Mutating a nanobody against a bacterial nucleotidyltransferase

The starting design is a nanobody that lies across two helical stretches of its target, a bacterial nucleotidyltransferase, and reaches an adjoining loop. All structures and binding outcomes here are computed, and none is measured.

Target sequence: MKLDLSSFERALAALDRGLVRAAGAPGDEELRDACIQRFEFTFELAWKMLKRRLESDLPNPQEVDTMSYRGLIRTGAEQGLIDNVSAWFVYRDKRNLTSHTYDAAKAQEVFGVLADFARDARTLLQRLTQRGASDA

Starting nanobody: QVQLVESGGGLVQAGGSLRLSCAASGFTSSGYVAAWYRQAPGKEREWVAAIDTDGSATKYADSVKGRFTISRDNAKNTVYLQMNSLKPEDTAVYYCYVLTHGQYWGQGTQVTVSA

Backbone model:
């Protein structure tokens, strides 16, 4: 089954454009909050597409289906899809913080990892795309 | 500590070209968004161009569209601004700006375009 990455690609592109706009307007809290929302969507799509790819590639999809998030990221690294496991744990922690970003300090804390996340998510998308091009 | 060092400024005649460089160092992270700003004498600092973490998204101020190109070389950790068809109104101090876990500014490099 060919993996449909189009939603992940669109969400990441929107986050990238948001970050480019934020770089042109330092201190704009509305742009910051928009970037945080785009991070929420992109993060959810990223790990779900990783999960779907692993379910397709590995011999026991049911084991993948029941993995914790941490197990999923470690397995993604073993399969050459994830380089920095600890960074992806940080992204999960920041994703969990997004329900509290009405607090400006928490919003800044989440915003501070978004450039790192966008780069790592782009790498993941590229690798998932390459794996999809090789599907028999 | 994040450090940004601009270079490539100078004096050039109208219609000429310059390439600015911003060497970035001191990151503990893999990604940053970069921008160029400029400030002419007696004017407020204004945004010129921005580029995302891998160059897939860029944006330009209307006054420089078609003449300026922002790019980056992540292996060298360097951001560039290629400035073509320069006009006297492009005369300014040009500043590198980086957005990562914080916001960082370079010291600036002077660009002077003579008529």
């Amino acid at each position: 089954m060919k993996l449909d990455l189009s939603s992940f690609e669109r969400a990441l592109a929107a986050l990238d454009r948001g970050l480019v706009r934020a770089a042109g307007a330092p201190g704009d809290e509305e742009l910051r909050d928009a970037c945080i929302q785009r991070f929420e969507f992109t993060f959810e799509l990223a790990w779900k597409m990783l999960k779907r790819r692993l379910e397709s590639d590995l011999p026991n999809p049911q084991e993948v289906d029941t993995m914790s998030y941490r197990g999923l990221i470690r397995t993604g690294a073993e399969q050459g899809l994830i380089d920095n496991v600890s960074a992806w744990f940080v992204y999960r922690d920041k994703r969990n913080l997004t329900s509290h970003t009405y607090d400006a300090a928490k919003a800044q804390e989440v915003f501070g990892v978004l450039a790192d996340f966008a780069r790592d998510a782009r790498t993941l998308l590229q690798r998932l795309t390459q794996r999809g091009a090789s599907d028999a | 500590q994040v450090q940004l060092v601009e270079s490539g400024g100078g004096l050039v005649q109208a219609g000429g070209s310059l390439r600015l460089s911003c060497a970035a160092s001191g990151f503990t992270s893999s990604g940053y968004v970069a921008a160029w700003y400029r400030q002419a004498p007696g004017k407020e600092r204004e945004w010129v161009a921005a580029i995302d973490t891998d160059g897939s998204a860029t944006k330009y101020a209307d006054s420089v569209k078609g003449r300026f190109t922002i790019s980056r070389d992540n292996a060298k950790n360097t951001v560039y601004l290629q400035m073509n068809s320069l006009k006297p109104e492009d005369t300014a101090v040009y500043y590198c700006y980086v957005l990562t876990h914080g916001q960082y500014w370079g010291q600036g490099t002077q660009v002077t375009v003579s008529a």

Numbering is sequential along each chain and follows no antibody scheme. In the binder's CDR1, Ser29, Ser30 and Gly31 hydrogen-bond to target Asp116, while Val33 rests on target Leu19. CDR2 sets Ala50 against target Val20, Thr53 against target Ala115, and Asp54 in a salt bridge with target Arg122. Framework residues Tyr37 and Trp47 cover target Gly24. In CDR3, Tyr97 meets target Ala23 and Pro26, and Leu99 meets target Phe111.

Round 1 puts alanine in place of Thr100, a CDR3 residue that grazes target Gly112 and Ala115. Grafting this onto the starting design loosens its predicted grip. Alanine keeps only the faint Gly112 contact, and binder Ser29 loses its hydrogen bond, although Val33 gains target Val20. The threonine may help position the loops more than it binds directly.

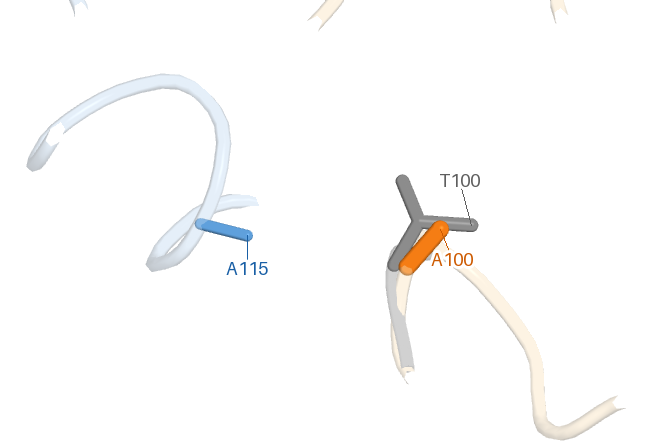
Alanine in place of Thr100 near target Ala115, with the old side chain gray, the new one orange and the target's residues blue. These views use one predicted model apiece and draw its polar contacts as dashes; a bond that most other predictions lack is treated as absent in the text.

Round 2 tries asparagine in place of Ser29, which bonds to target Asp116, and phenylalanine in place of Leu99, which lies against target Phe111. Predicted binding deteriorates. Asn29 bonds to target Arg119 instead, and Phe99 still meets Phe111. The exchanged hydrogen bond or the bulkier ring could be responsible.

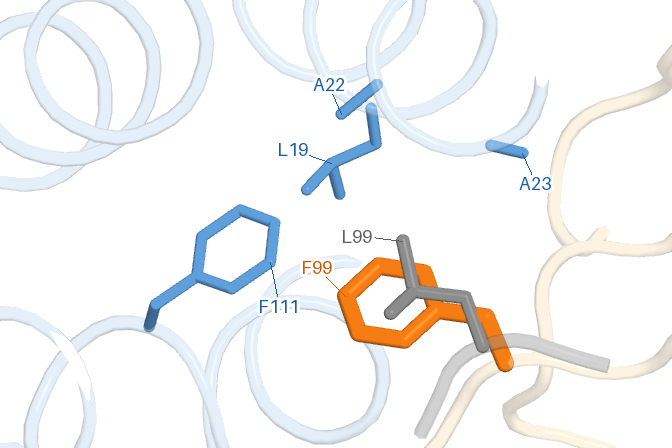
Phenylalanine in place of Leu99, with target Leu19, Ala22, Ala23 and Phe111.

Round 3 combines valine in place of Thr53, on target Ala115, with aspartate in place of Leu99, on target Phe111. The computed affinity comes out about even with the starting design, which stays. Val53 adds target Arg119, while Asp99 nearly loses Phe111, so a gain and a loss may be cancelling.

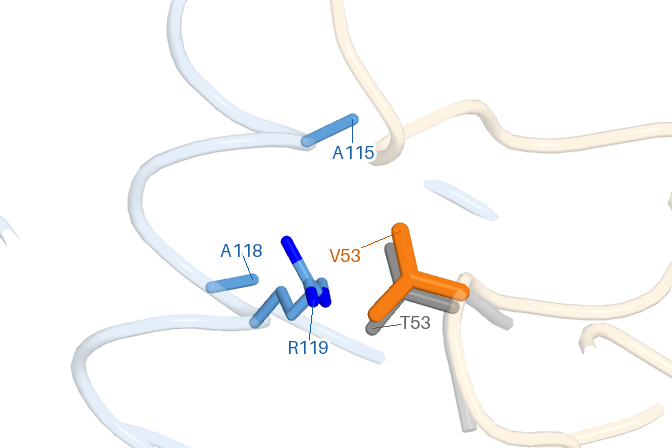
Valine in place of Thr53, with target Ala115, Ala118 and Arg119.

Round 4 brings glutamate in place of Asp52, which sits close to the like charge of target Asp16, and leucine in place of Tyr97, which covers target Ala23 and Pro26. Were the binder to take on both, the expected result would be a large loss of binding. Glu52 reaches target Val20 but remains beside Asp16, and Leu97 gives up Ala23. Contacts gained elsewhere apparently cannot make up for the longer acid, the missing ring, or both.

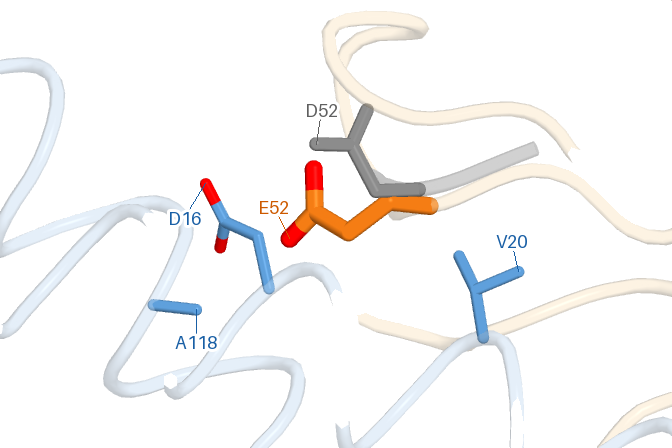
Glutamate in place of Asp52, with target Asp16, Val20 and Ala118.

Round 5 tests valine in place of Thr53 alone, at the contact with target Ala115. The mutation improves the modelled grip, and this becomes the best design so far. Val53 touches target Ala115, Ala118 and Arg119. Trading a hydroxyl for a methyl probably suits two alanines and the hydrocarbon stem of an arginine. It also suggests that Asp99 cancelled the benefit in round 3.

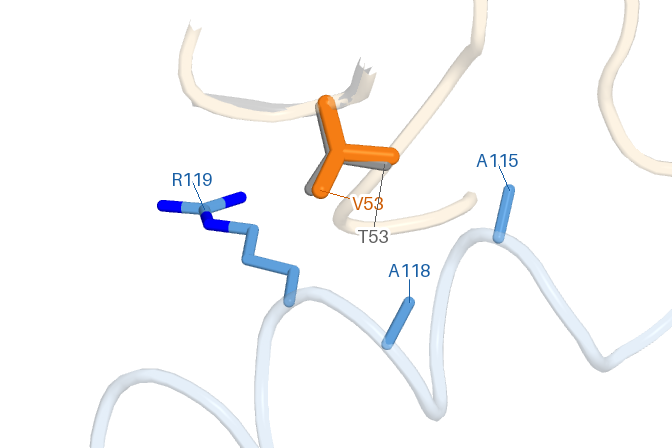
Valine in place of Thr53 beside target Ala115, Ala118 and Arg119.

Round 6 puts tryptophan in place of Tyr32 and histidine in place of Ile51, which only brush target Ala115 and Val20, respectively. Computed binding deteriorates sharply. The new residues remain just as peripheral, but binder Asp54 loses its salt bridge and Lys59 leaves target Arg21. One or both mutations may disturb the support beneath the loops.

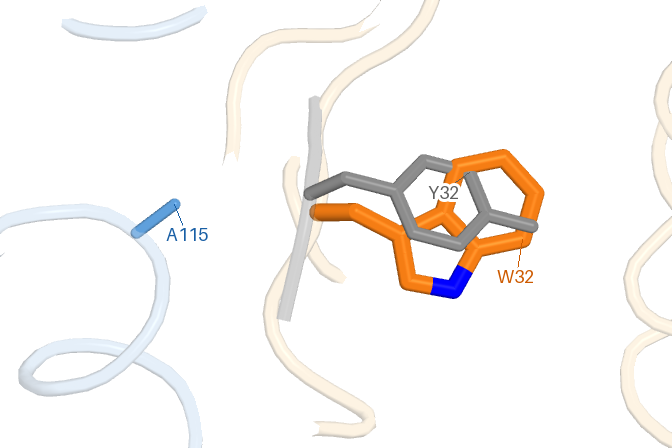
Tryptophan in place of Tyr32, with target Ala115.

Round 7 tries valine in place of Ala35, scarcely in reach of target Ala23, and leucine in place of Lys59, which leans on target Arg21. Predicted affinity comes out far behind the best design so far. The variant cannot be placed reliably on the target, so its contacts offer no explanation.

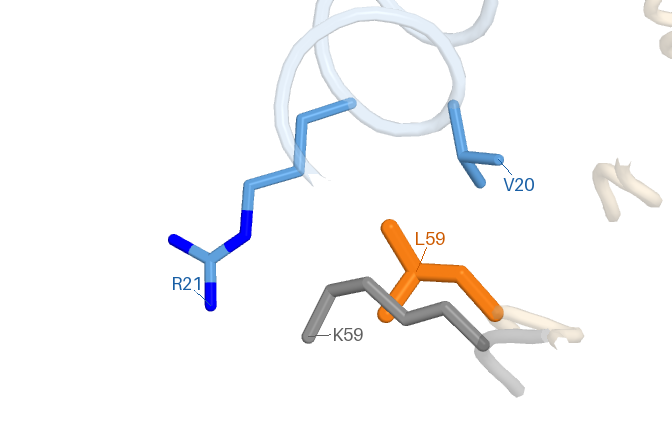
Leucine in place of Lys59, with target Val20 and Arg21.

Round 8 pairs aspartate in place of Ser56, at the fringe of target Asp16 and Arg122, with phenylalanine in place of Tyr97, on target Ala23 and Pro26. Taking on both would be expected to improve binding, and they are carried forward with Val53. Phe97 keeps both contacts, Asp56 only skims Arg122, and binder Tyr37 comes off Pro26. The nonpolar patch may prefer a ring without a hydroxyl, or the acid may benefit from the nearby arginine; neither effect is isolated.

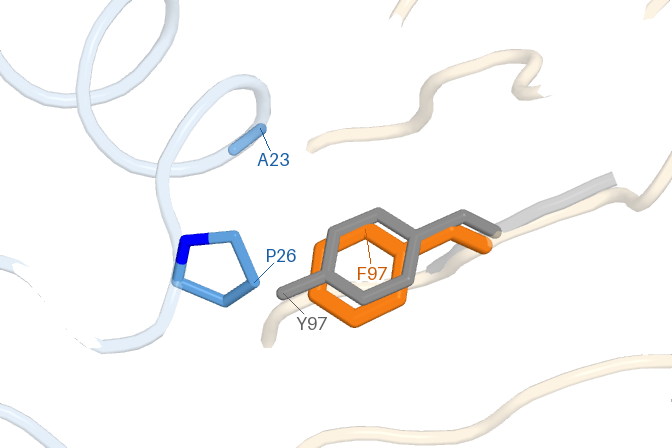
Phenylalanine in place of Tyr97, with target Ala23 and Pro26.

Round 9 puts asparagine in place of Ser30, which hydrogen-bonds to target Asp116, Arg119 and Asp120, and alanine in place of Gly31, whose backbone bonds to Asp116. Grafting these onto the best design so far loosens its predicted grip. Ala31 rests against Asp116 and Arg119, but both positions lose their hydrogen bonds, which plausibly outweighs the added packing.

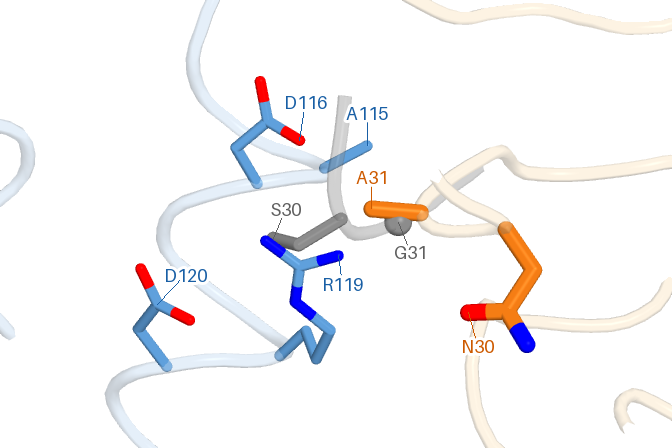
Alanine in place of Gly31 and asparagine in place of Ser30, with target Ala115, Asp116, Arg119 and Asp120.

Round 10 tries threonine in place of Ala57, a CDR2 residue in slight contact with target Val20. Modelled binding remains comparable, and the mutation is set aside. Thr57 lies against target Arg17 and Val20, and binder Val33 also reaches Val20, but this extra contact seems to be worth little alone.

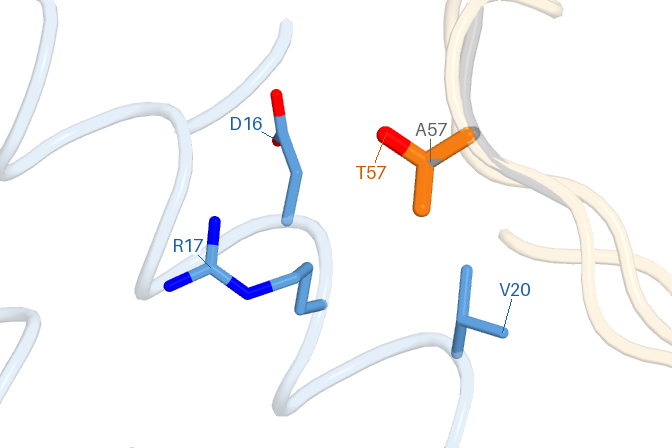
Threonine in place of Ala57, with target Asp16, Arg17 and Val20.

Round 11 brings glutamine in place of Ser30, the partner of target Asp116, Arg119 and Asp120, and glutamate in place of Asp52, near target Asp16. The computed affinity comes out behind. Gln30 keeps only a backbone bond to Asp116. Glu52 forms a salt bridge with target Arg122 yet stays close to Asp16, and binder Val53 loses its packing. The new bridge appears too little to repay those losses.

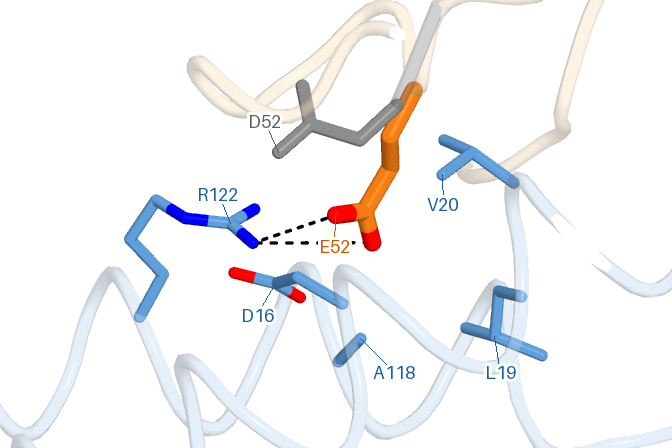
Glutamate in place of Asp52, with target Asp16, Val20 and Arg122.

Round 12 puts isoleucine in place of Gly31, whose backbone bonds to target Asp116. Were the binder to adopt it, the predicted result would be a large loss of binding. No dependable bound arrangement emerges. A bulky, branched side chain probably has no room where the loop runs so close to the helix.

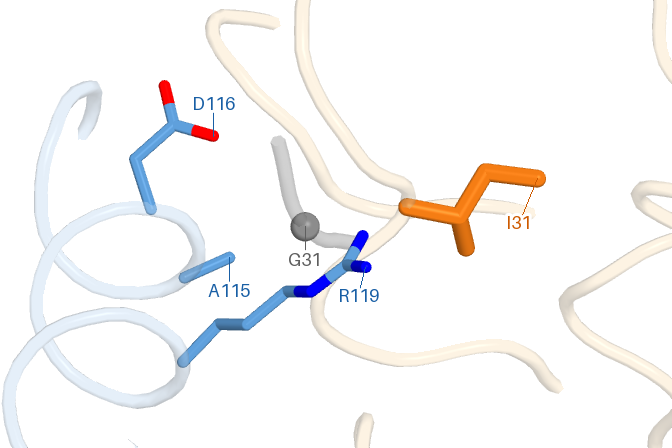
Isoleucine in place of Gly31, laid onto the earlier design's pose, with target Ala115, Asp116 and Arg119.

Round 13 tries aspartate in place of Tyr32, which grazes target Ala115, and threonine in place of Val53, which covers target Ala115, Ala118 and Arg119. The pair loosens the modelled grip. Thr53 retains only Arg119 and Asp32 stays marginal, though binder Asp56 gains a salt bridge with target Arg122. This agrees with the preference for valine in round 5, but losing the tyrosine may also matter.

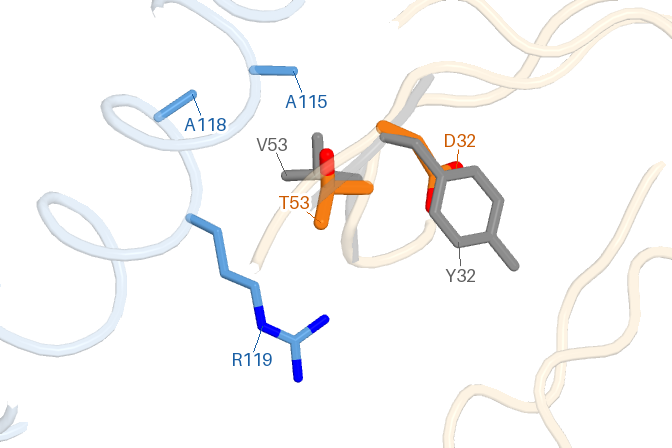
Threonine in place of Val53 and aspartate in place of Tyr32, with target Ala115, Ala118 and Arg119.

Round 14 combines leucine in place of Gly31, bonded to target Asp116, with lysine in place of Asp52, beside target Asp16. Predicted binding deteriorates severely, and the binder's position becomes uncertain. Crowding at position 31 would fit round 12, and it could mask whatever the charge reversal does.

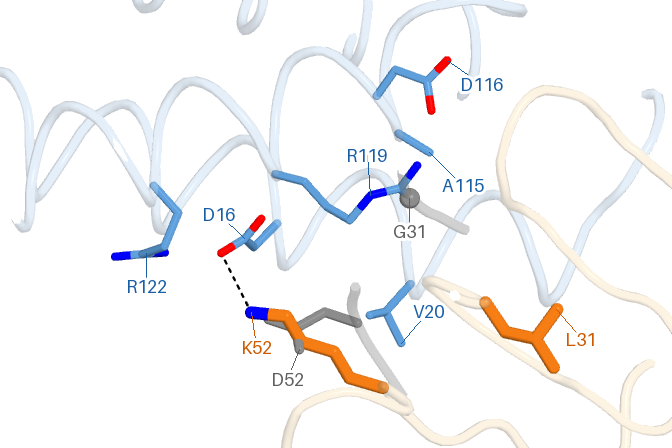
Lysine in place of Asp52 and leucine in place of Gly31, with target Asp16, Ala115, Asp116 and Arg119.

Round 15 puts glutamate in place of Asp54, now only brushing target Arg119 and Arg122, and isoleucine in place of Leu99, which sits on target Ala22, Ala23 and Phe111. Computed affinity comes out about even, and neither is kept. Glu54 leans on Arg122, while Ile99 holds Ala23 and Phe111 but loses Ala22. Both mutations preserve the side chain's chemistry, which may be why little changes.

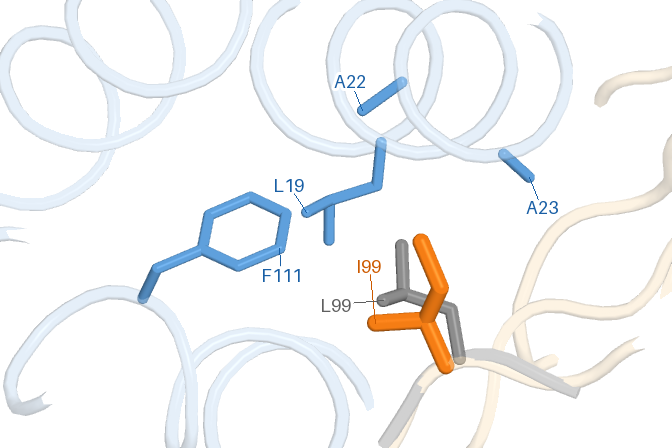
Isoleucine in place of Leu99, with target Leu19, Ala22, Ala23 and Phe111.

Round 16 tries isoleucine in place of Thr100, which lightly touches target Gly112, Ala115 and Asp116. Adopting it would bring a large predicted loss of binding. Ile100 skims only Gly112, while binder Val53 gains a backbone bond to target Arg119 and Gln103 meets target Pro26. These contacts do not explain the drop. Since alanine also fares worse, the threonine hydroxyl may help shape CDR3.

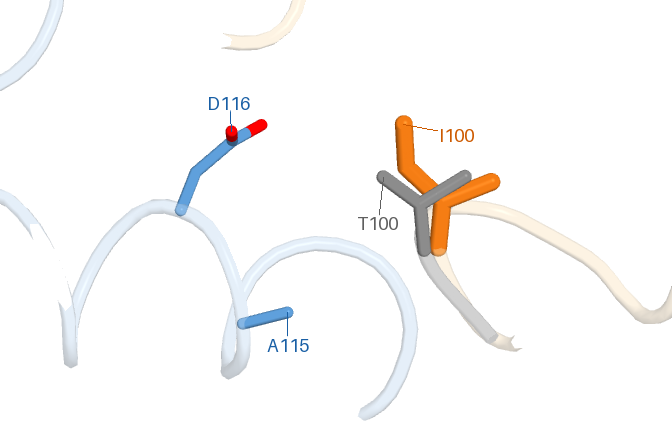
Isoleucine in place of Thr100, with target Ala115 and Asp116.

Round 17 brings alanine in place of Ser30, bonded to target Asp116, Arg119 and Asp120, and tyrosine in place of Val53, on target Ala115, Ala118 and Arg119. Grafting both onto the best design so far greatly loosens its computed grip. Ala30 loses the hydrogen bonds. Tyr53 leaves Ala115, reaches target Arg122, and bonds to target Asp16 and the Ala118 backbone. Despite that wider reach, the ring may be too large here, or the serine's loss may dominate.

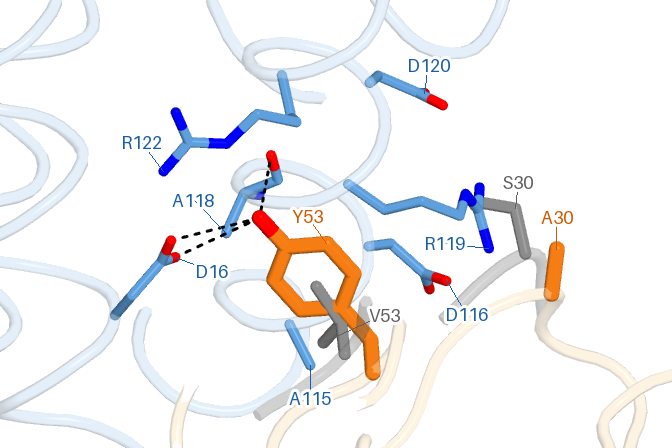
Tyrosine in place of Val53 and alanine in place of Ser30, with target Asp16, Asp116, Ala118, Arg119 and Arg122.

Round 18 pairs alanine in place of Gly31, bonded through its backbone to target Asp116, with threonine in place of Ala57, at the edge of target Val20. Predicted binding improves, and both are kept. Ala31 preserves the backbone bond and nestles against target Ala115 and Arg119, and Thr57 meets target Arg17 and Val20, although binder Ser30 loses its backbone bonds. Because Thr57 alone changes little, the added methyl at position 31 probably makes the difference, perhaps with the threonine's help. That points to Asn30 as the likelier liability in round 9.

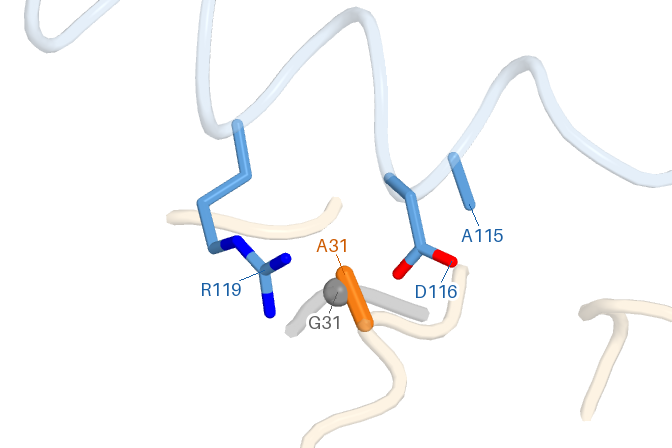
Alanine in place of Gly31, with target Ala115, Asp116 and Arg119.

The best design overall carries Ala31, Val53, Asp56, Thr57 and Phe97. It is predicted to bind far better than the start, and its interface is modelled with confidence.

Final nanobody: QVQLVESGGGLVQAGGSLRLSCAASGFTSSAYVAAWYRQAPGKEREWVAAIDVDGDTTKYADSVKGRFTISRDNAKNTVYLQMNSLKPEDTAVYYCFVLTHGQYWGQGTQVTVSA

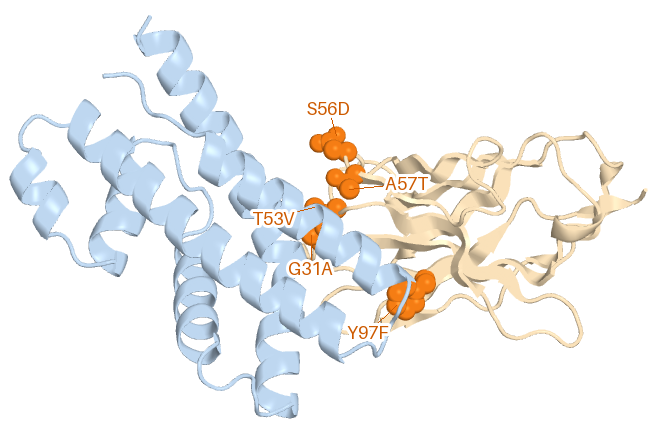
The whole final complex, with the target pale blue, the binder pale orange and the side chains that differ from the start as orange spheres.

Against this target, the predictions favor compact nonpolar side chains fitted closely to the helices. Target Ala115 and Arg119 are best served by valine at binder position 53 and alanine at 31, with the latter's backbone bond to target Asp116 intact. The patch formed by target Ala22, Ala23, Pro26 and Phe111 appears to suit an aromatic ring at binder position 97 and leucine or a similar aliphatic residue at 99. Binder Val33, Ala50 and Thr57 cover target Val20, while framework Tyr37 and Trp47 cover target Gly24.

The predictions disfavor bulk at binder position 31, an acid at 99, and alanine or isoleucine in place of Thr100. They also lean toward keeping binder Ser30, Tyr32 and Asp52, though that evidence comes only from paired mutations. Extra contacts or a new salt bridge do not reliably improve predicted binding, and the favored mutations are small ones that refine an existing fit.